Design review of a minibinder against a Rieske domain-containing protein

The target is a Rieske domain-containing protein, from a family known for carrying an iron-sulfur cluster.

Target sequence: MGRHSVGSTQDFEPQKVKVLRVGGERIGVVFHEGKYYAWEDRCTHDDGPLGQGPLEGCQIECPRHGARFDIRTGRVMAPPAFTPLEIYQTEVDQDQVYVEIPD

The starting design is a helical minibinder of 90 residues: MSAELLREAKRKIEEFKNAKSDKERARIFYELLKDMYEKGASLEEVKEVVKEMFESIDLADEAFEWFEEKVLTSDEALAKYIEKIKSAVQ

Here is the predicted structure of the unmutated complex.
């Protein structure tokens, strides 16, 4: 696990997903209700990107086939994905947002 | 539910449980829905089978609730959903 900066707290608007390449990983990051959530930006059904899909509260929807995931836990919230999304831990330290990603 | 429909549904659930990938699971799910729809299964029959299928892999209850609330509202909604996910097997 390695801690990676993904930007300043000032770079994030609520409910606006940022998609970043960090440590060789494509990740989605969002600020929602006082917390930062981060995930591997890959729908488990087809390996395609998620971050361009609708976000409703804590549920991100795959734009291709409508699979939904809880960004807090990775749990599948709608088919046709059936495997949980990988979730990364986040923290804030001195106005910087960090994500922990396997190295 | 007819005995034939029930036997085929049970076979698909077993295949789904034992599938090696989400692509395979999506294909099995699509094939189940398409077959039941074409054979005239009621929305209640589809509901019962899909619930059992999702339970076979301990899928979150919320995924089944979403399917029931958004897809099983009418035969037309089910047909549209089947068409929407058809590309998931291609």
């Amino acid at each position: 696990m390695g801690r990676h900066s993904v930007g300043s707290t000032q770079d994030f608007e609520p409910q606006k997903v940022k998609v970043l390449r960090v440590g060789g990983e494509r990740i989605g990051v969002v600020f929602h209700e006082g917390k930062y959530y981060a995930w591997e930006d890959r729908c488990t059904h087809d390996d395609g990107p998620l971050g361009q899909g609708p976000l409703e509260g804590c549920q991100i929807e795959c734009p291709r086939h409508g699979a939904r995931f809880d960004i807090r836990t990775g749990r599948v919230m709608a088919p046709p994905a059936f495997t949980p999304l990988e979730i990364y831990q986040t923290e804030v330290d001195q106005d910087q947002v960090y994500v922990e990603i396997p190295d | 539910m007819s005995a034939e429909l029930l036997r085929e549904a049970k076979r698909k659930i077993e295949e789904f449980k034992n599938a090696k990938s989400d692509k395979e699971r999506a294909r099995i799910f699509y094939e189940l829905l398409k077959d039941m729809y074409e054979k005239g299964a009621s929305l209640e029959e589809v509901k019962e089978v899909v619930k059992e299928m999702f339970e076979s892999i301990d899928l979150a209850d919320e995924a089944f609730e979403w399917f029931e609330e958004k897809v099983l509202t009418s035969d037309e909604a089910l047909a549209k959903y089947i068409e929407k996910i058809k590309s998931a097997v291609q």

The site consists mostly of loops. Its longest stretch runs from target R75 to T83 and is largely nonpolar, taking in V76, M77, A78, P79, P80, A81 and F82. Target T44, H45, R64 and H65 add polar loop surface, while G66 and R68 lie in strands. All structures and binding effects described here are computed predictions, and none has been measured.

The first design combines E4L, D22E and L59M. Binder E4, in helix 1, has no lasting contact with the target. D22, in helix 2, rests against target F82 and T83, hydrogen bonding to the backbone of both and to the T83 side chain, while loop residue L59 touches target V76 and F82. The result is expected to be a stronger binder and becomes the running best. E22 keeps the hydrogen bonds and also reaches target T44, H45 and A81, and binder A88 picks up target H45. M59 has the same partners as the leucine, and L4 stays out of the interface. Glutamate's extra methylene may explain the gain, although none of the three substitutions is tested alone.

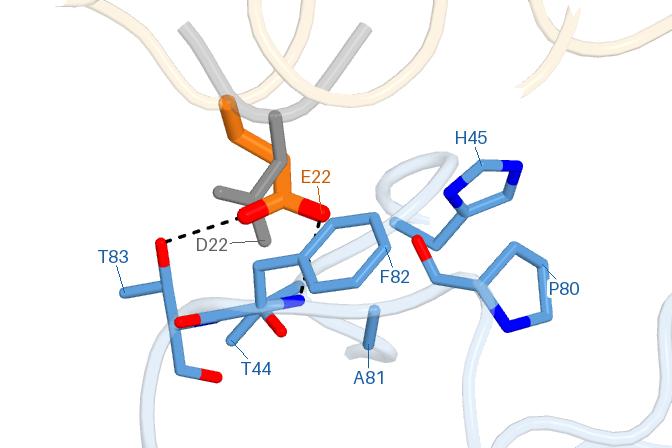
D22E beside target T44, H45 and P80 to T83, with the old side chain gray, the new one orange and target residues blue. Here and below, any dashes link polar atoms that lie close in one sampled model; the text goes by what most predictions agree on, which may be fewer bonds.

Next, A63L enlarges a helix 4 alanine that lies against target M77. A much weaker binder is expected. The leucine adds target A78, P79 and F82, but binder F54 loses target P79, and binder E22 gives up target H45 and A81 while gaining T83. There is probably too little room here, so that added bulk disturbs the fit elsewhere.

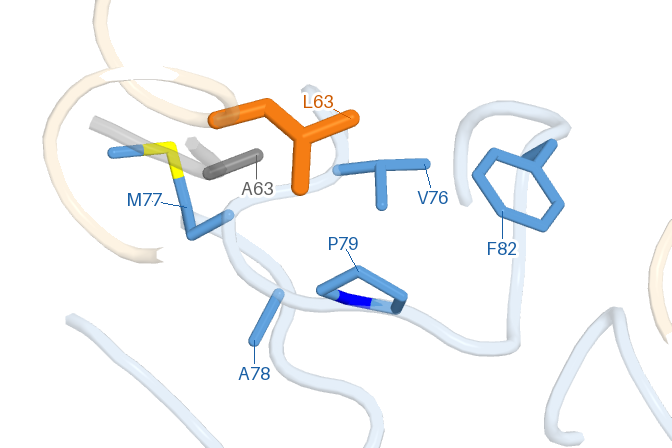
A63L with target V76, M77, A78, P79 and F82.

E22K and E62I replace two binder glutamates, the one bonded to target F82 and T83 and one in helix 4 that touches target M77. This design is expected to bind more weakly than the running best. K22 forms a salt bridge with target D47, but loses the hydrogen bonds and sits near the positive charge of target R42. I62 still touches target M77. The contacts suggest a poor trade at position 22, though I62 may share the cost.

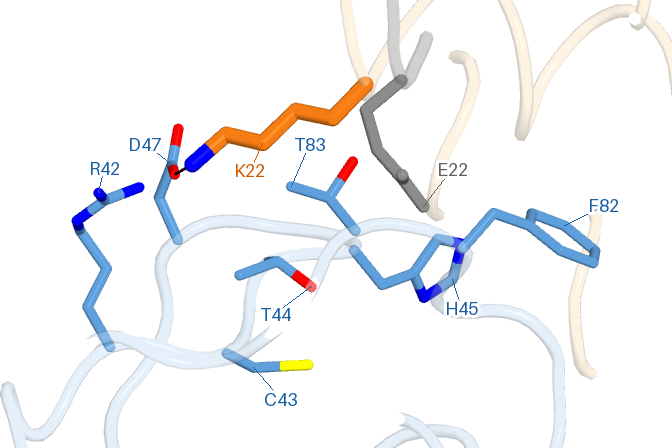
E22K among target residues including R42, T44, D47, F82 and T83.

Another design carries R25K, M59F and K84V. Binder R25, in helix 2, lies against target F82, M59 against target V76 and F82, and K84, in helix 5, against target H65. Expected binding is far weaker. K25 and F59 keep the same partners, whereas V84 only grazes target H65, and binder S87 loses its hydrogen bond to that histidine. A looser helix 5 or a poorly fitting ring at position 59 could be responsible.

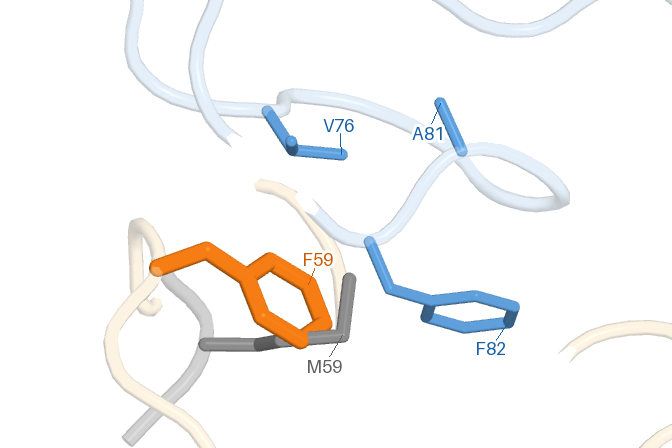
M59F with target V76, A81 and F82.

F29M and A63I change a helix 2 ring that covers target P79, P80 and F82, along with the alanine beside target M77. The pair is expected to make a much weaker binder. M29 no longer reaches target P80, and I63 spreads across target V76 to P79. Binder E22 loses target T44 and A81, and binder F54 loses target F82. Crowding at position 63 is a likely contributor, as is the loss of a flat aromatic face against the prolines.

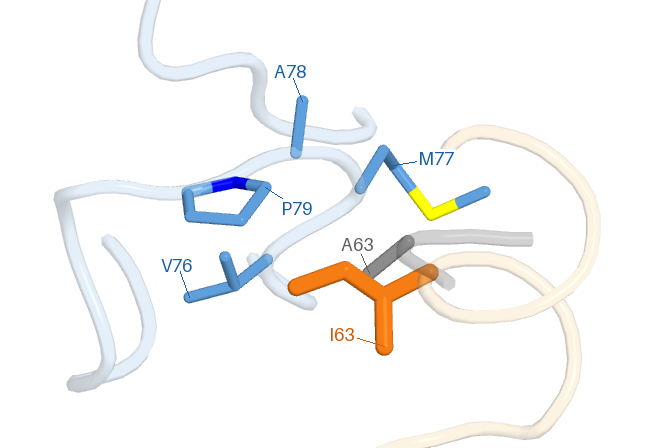
A63I with target V76, M77, A78 and P79.

R25V, F54Y and M59L alter three binder residues around target F82. Of these, F54 in helix 3 also touches target P79, and M59 touches target V76. The design is expected to be a far weaker binder. It cannot be placed reliably on the target, so no contacts explain the result. Leucine at position 59 is tolerated in the starting design, which casts more suspicion on the other two substitutions.

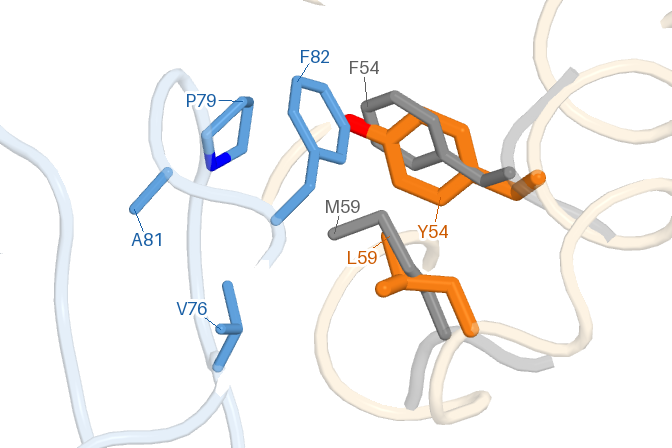
M59L and F54Y with target V76, P79, A81 and F82.

R25Q, F29M and F54R also replace three neighbors of target F82, including two rings that meet target P79. Binding is expected to be much weaker, and the modelled complex has no dependable arrangement. Removing both rings and putting a charge into a nonpolar cluster could plausibly undo the interface, but the separate effects are unknown.

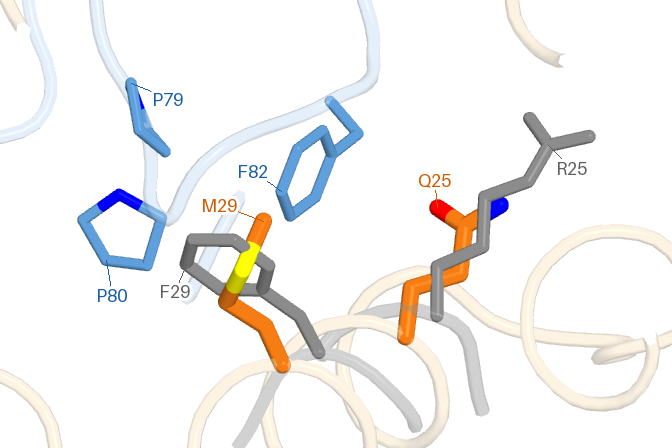
F29M and R25Q with target P79, P80 and F82.

A26V changes a helix 2 alanine that only brushes target H45 and F82. This single substitution is expected to give a stronger binder, and it joins the running best. V26 now sits firmly against target F82. Binder E22 gains packing against target T83, while binder A88 loses target H45. The two extra methyl groups probably fill a small gap beside the target's phenyl ring.

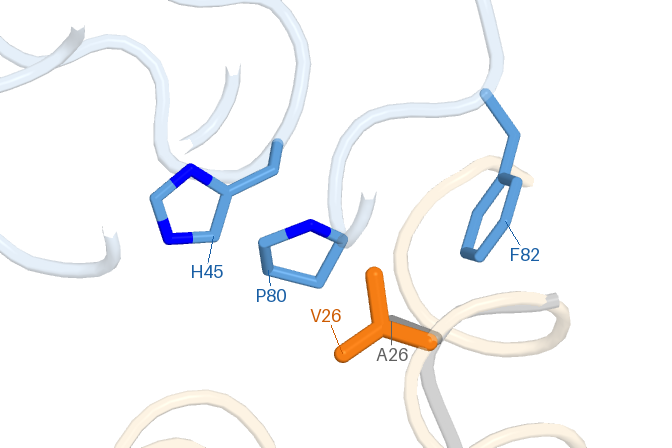
A26V with target H45, P80 and F82.

D35I and A60P follow. Binder D35, in helix 2, makes no consistent target contact, and A60, in the loop before helix 4, skims target R75, V76 and M77. A stronger binder is expected, and both substitutions are carried forward. P60 rests on target R75, which forms a salt bridge with binder E62, as it does in the starting design. Binder V26 adds target P80, and binder A88 gains a backbone hydrogen bond with target H65. Proline may stiffen the loop in a useful shape, though I35 could also help through the binder's own fold.

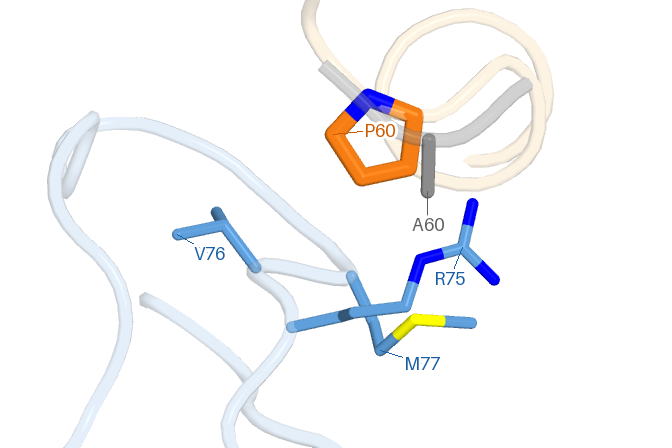
A60P with target R75, V76 and M77.

E22D and F54I shorten the glutamate that spans target T44, H45 and A81 to T83, and replace the ring on target P79 and F82. Compared with the running best, this is expected to be a weaker binder. D22 retains only a hydrogen bond to target T83, and I54 makes no stable contact. Both side chains seem to fall short of their partners. Aspartate does reach the target backbone in the starting design, however, so its fit may depend on its surroundings.

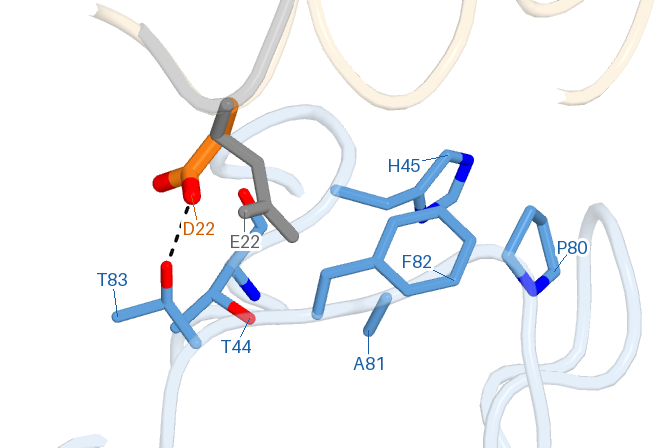
E22D with target T44, H45 and P80 to T83.

V26M lengthens the binder side chain that lies against target P80 and F82. Expected binding is weaker. The methionine touches target H45 and P80 but leaves F82. Taken with the alanine result, this suggests a space that suits compact valine, with alanine underfilling it and methionine extending past it.

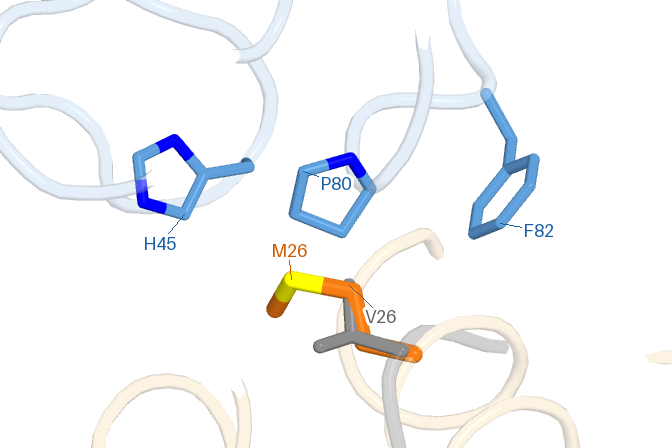
V26M with target H45, P80 and F82.

E22D is then paired with A63K, changing the glutamate bonded to target F82 and T83 and the alanine against target M77. The combination is expected to be a much weaker binder. No trustworthy bound position emerges, so the reason can only be inferred: a long, charged lysine probably fits badly against the nonpolar loop, and the shorter acid may add to the loss.

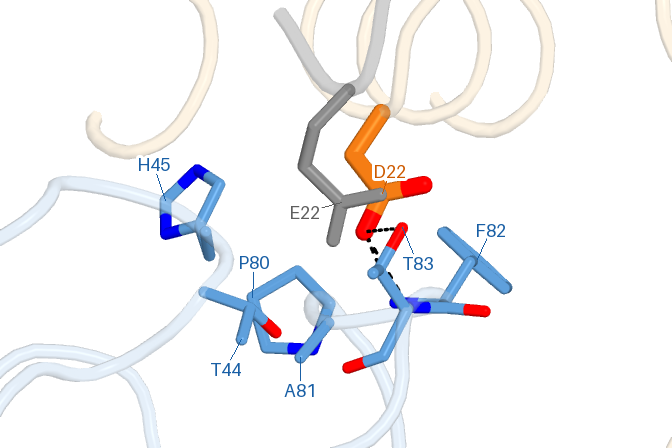
E22D shown against target T44, H45, P80, A81, F82 and T83.

A63L is applied alone to the present running best, where the alanine still touches target M77. The design is expected to bind far more weakly. L63 contacts target V76 through P79, while binder V26 loses target F82 and binder M59 loses target V76. In both backgrounds, then, leucine gains local contacts as other residues lose theirs, consistent with a wedge between the two surfaces.

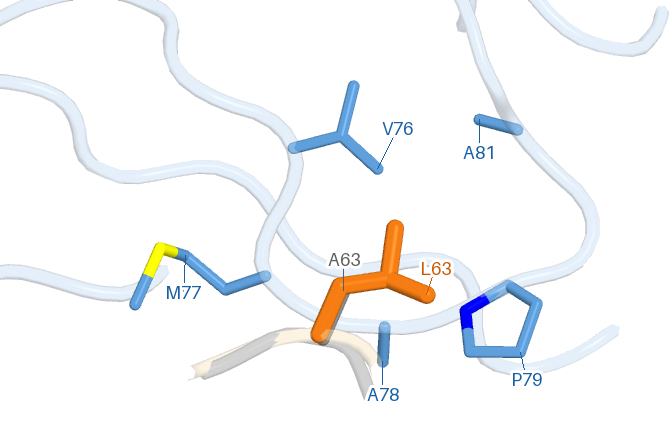
A63L with target V76 to P79 and A81.

I57Y, K84E and A88F come together. Binder I57, in helix 3, touches target F82. K84 and A88, in helix 5, both touch target H65, with A88 also making a backbone hydrogen bond to it. A far weaker binder is expected. Y57 stays on target F82, E84 leaves the interface, and F88 meets target H45, H65 and P80 without the hydrogen bond. New hydrogen bonds appear elsewhere, but binder E22 loses target H45, V26 loses target P80, and E62 loses its salt bridge. The large ring at position 88 may shift the whole binder, although its effect is not isolated.

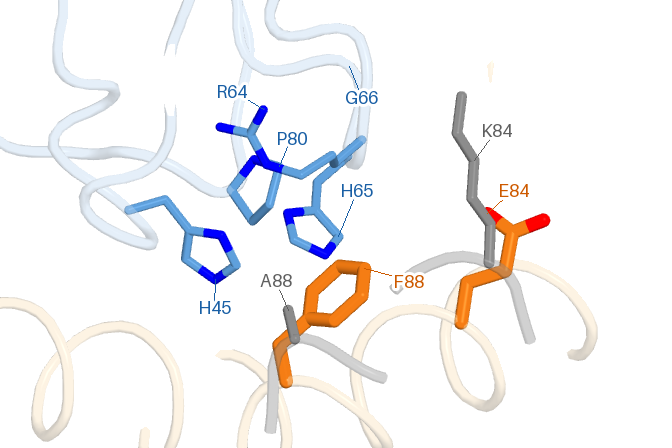
A88F and K84E with target H45, R64, H65, G66 and P80.

I57V trims one carbon from the binder isoleucine beside target F82. Expected binding is essentially unchanged, and the running best keeps isoleucine. V57 has no persistent target contact, binder V26 slips off target F82, and binder E22 loses target H45. The contacts do not explain why these losses cost so little.

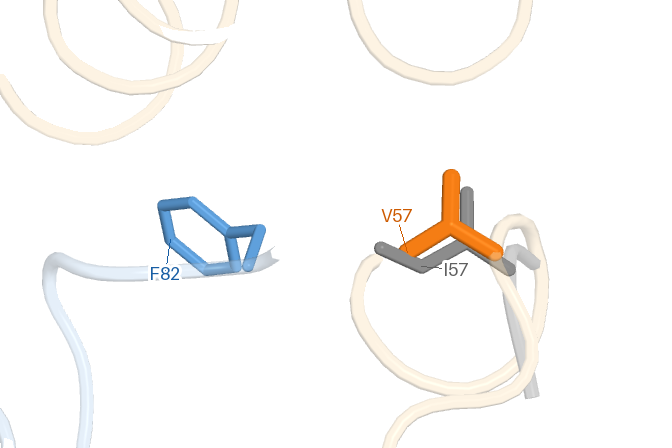
I57V with target F82.

A63K and I85L change the binder alanine against target M77 and a helix 5 isoleucine in only faint contact with target H65 and P80. This design is expected to be a far weaker binder than the running best. Its placement on the target is too uncertain to show any contacts. The lysine is the likelier cause, since every design with a larger residue at position 63 fares badly, but a contribution from L85 cannot be excluded.

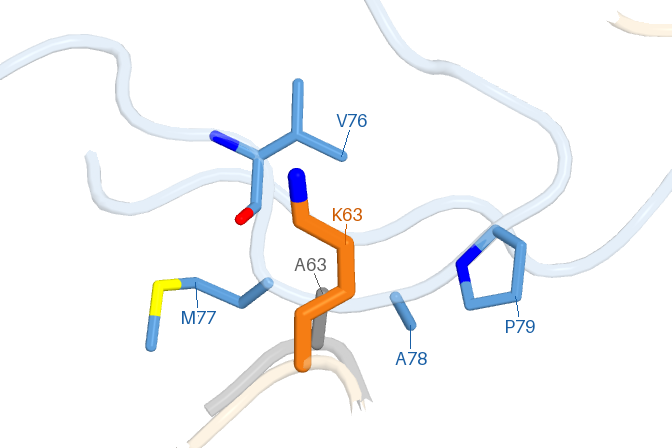
A63K with target V76, M77, A78 and P79.

K84N puts a shorter, neutral side chain in place of the binder lysine on target H65. This design is expected to bind about as well as the running best, and it is not carried forward. N84 makes only glancing contact with target R64 and H65, so the lysine's charge and packing appear to matter little.

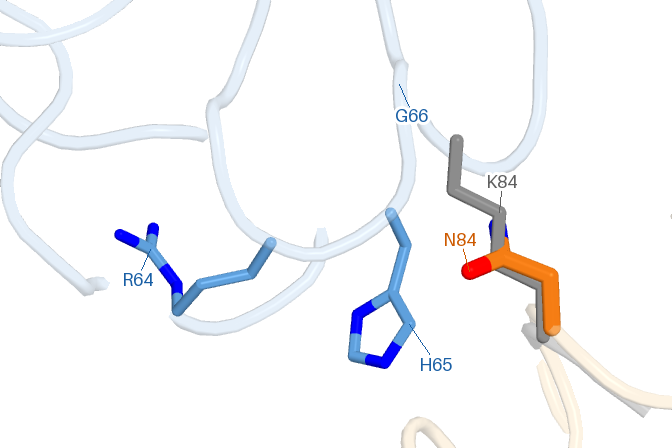
K84N with target R64, H65 and G66.

E22T and W66V shrink the glutamate bonded to target F82 and T83 and a helix 4 tryptophan that covers target R68, A78 and P79. Together they are expected to give a much weaker binder. T22 keeps just a hydrogen bond to target T83, and V66 touches only target A78. The salt bridge to target R75 and binder A88's hydrogen bond with target H65 disappear, and binder K70 comes near the like charge of target R68. Lost reach at both positions probably contributes.

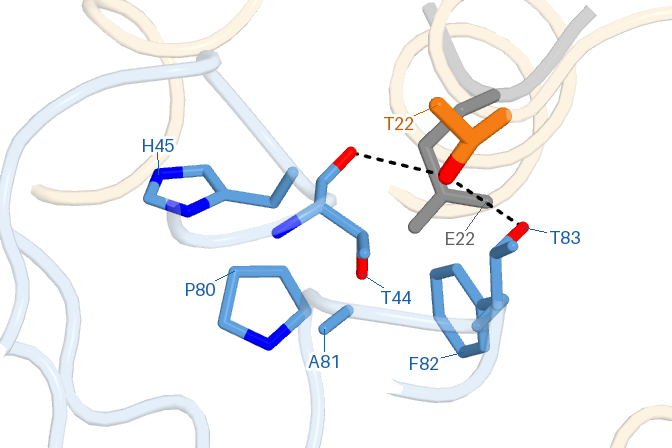
E22T with target T44, H45 and P80 to T83.

The best design overall is the one reached with D35I and A60P, which also carries E4L, D22E, A26V and L59M. It is expected to be a much stronger binder than the starting design, and its interface is predicted with confidence.

Final sequence: MSALLLREAKRKIEEFKNAKSEKERVRIFYELLKIMYEKGASLEEVKEVVKEMFESIDMPDEAFEWFEEKVLTSDEALAKYIEKIKSAVQ

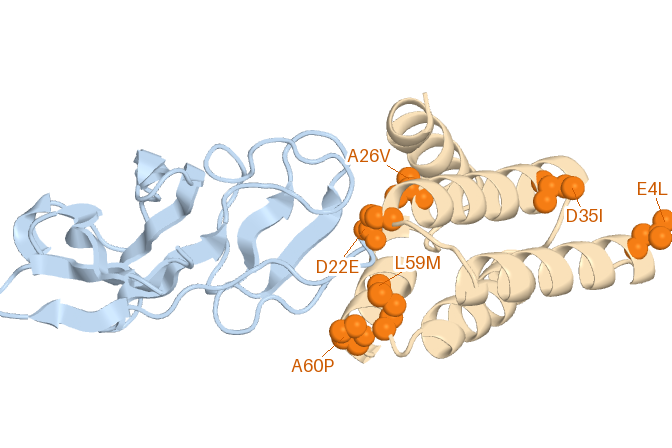
The whole final complex, with the target pale blue, the binder pale orange and side chains that differ from the start as orange spheres.

The predictions favor a binder that encloses target F82 and the nearby prolines in a closely fitted, mostly nonpolar surface. Binder F16, F29 and F54 supply aromatic rings, supported by R25, M59 and a compact valine at position 26, where both alanine and methionine do less well. Binder W66 and F67 extend the cover over target P79. Around this core, the favored design has glutamate at position 22 to hydrogen bond with the target backbone at F82 and T83, P60 and E62 against target R75, and small S87 and A88 against target H65. Most of these preferences rest on combined substitutions, and the clearest evidence is for valine at position 26 and alanine at position 63.

Binder positions 57 and 84 tolerate valine and asparagine, respectively, without predicted gain. The predictions argue most consistently against bulk at position 63. With less certainty, they also disfavor removing the aromatic rings around target P79 and F82, shortening or reversing the charge of binder E22, and placing a large ring at position 88. On this target, extra contacts from one side chain appear to be worth little if the rest of the interface has to move to admit it.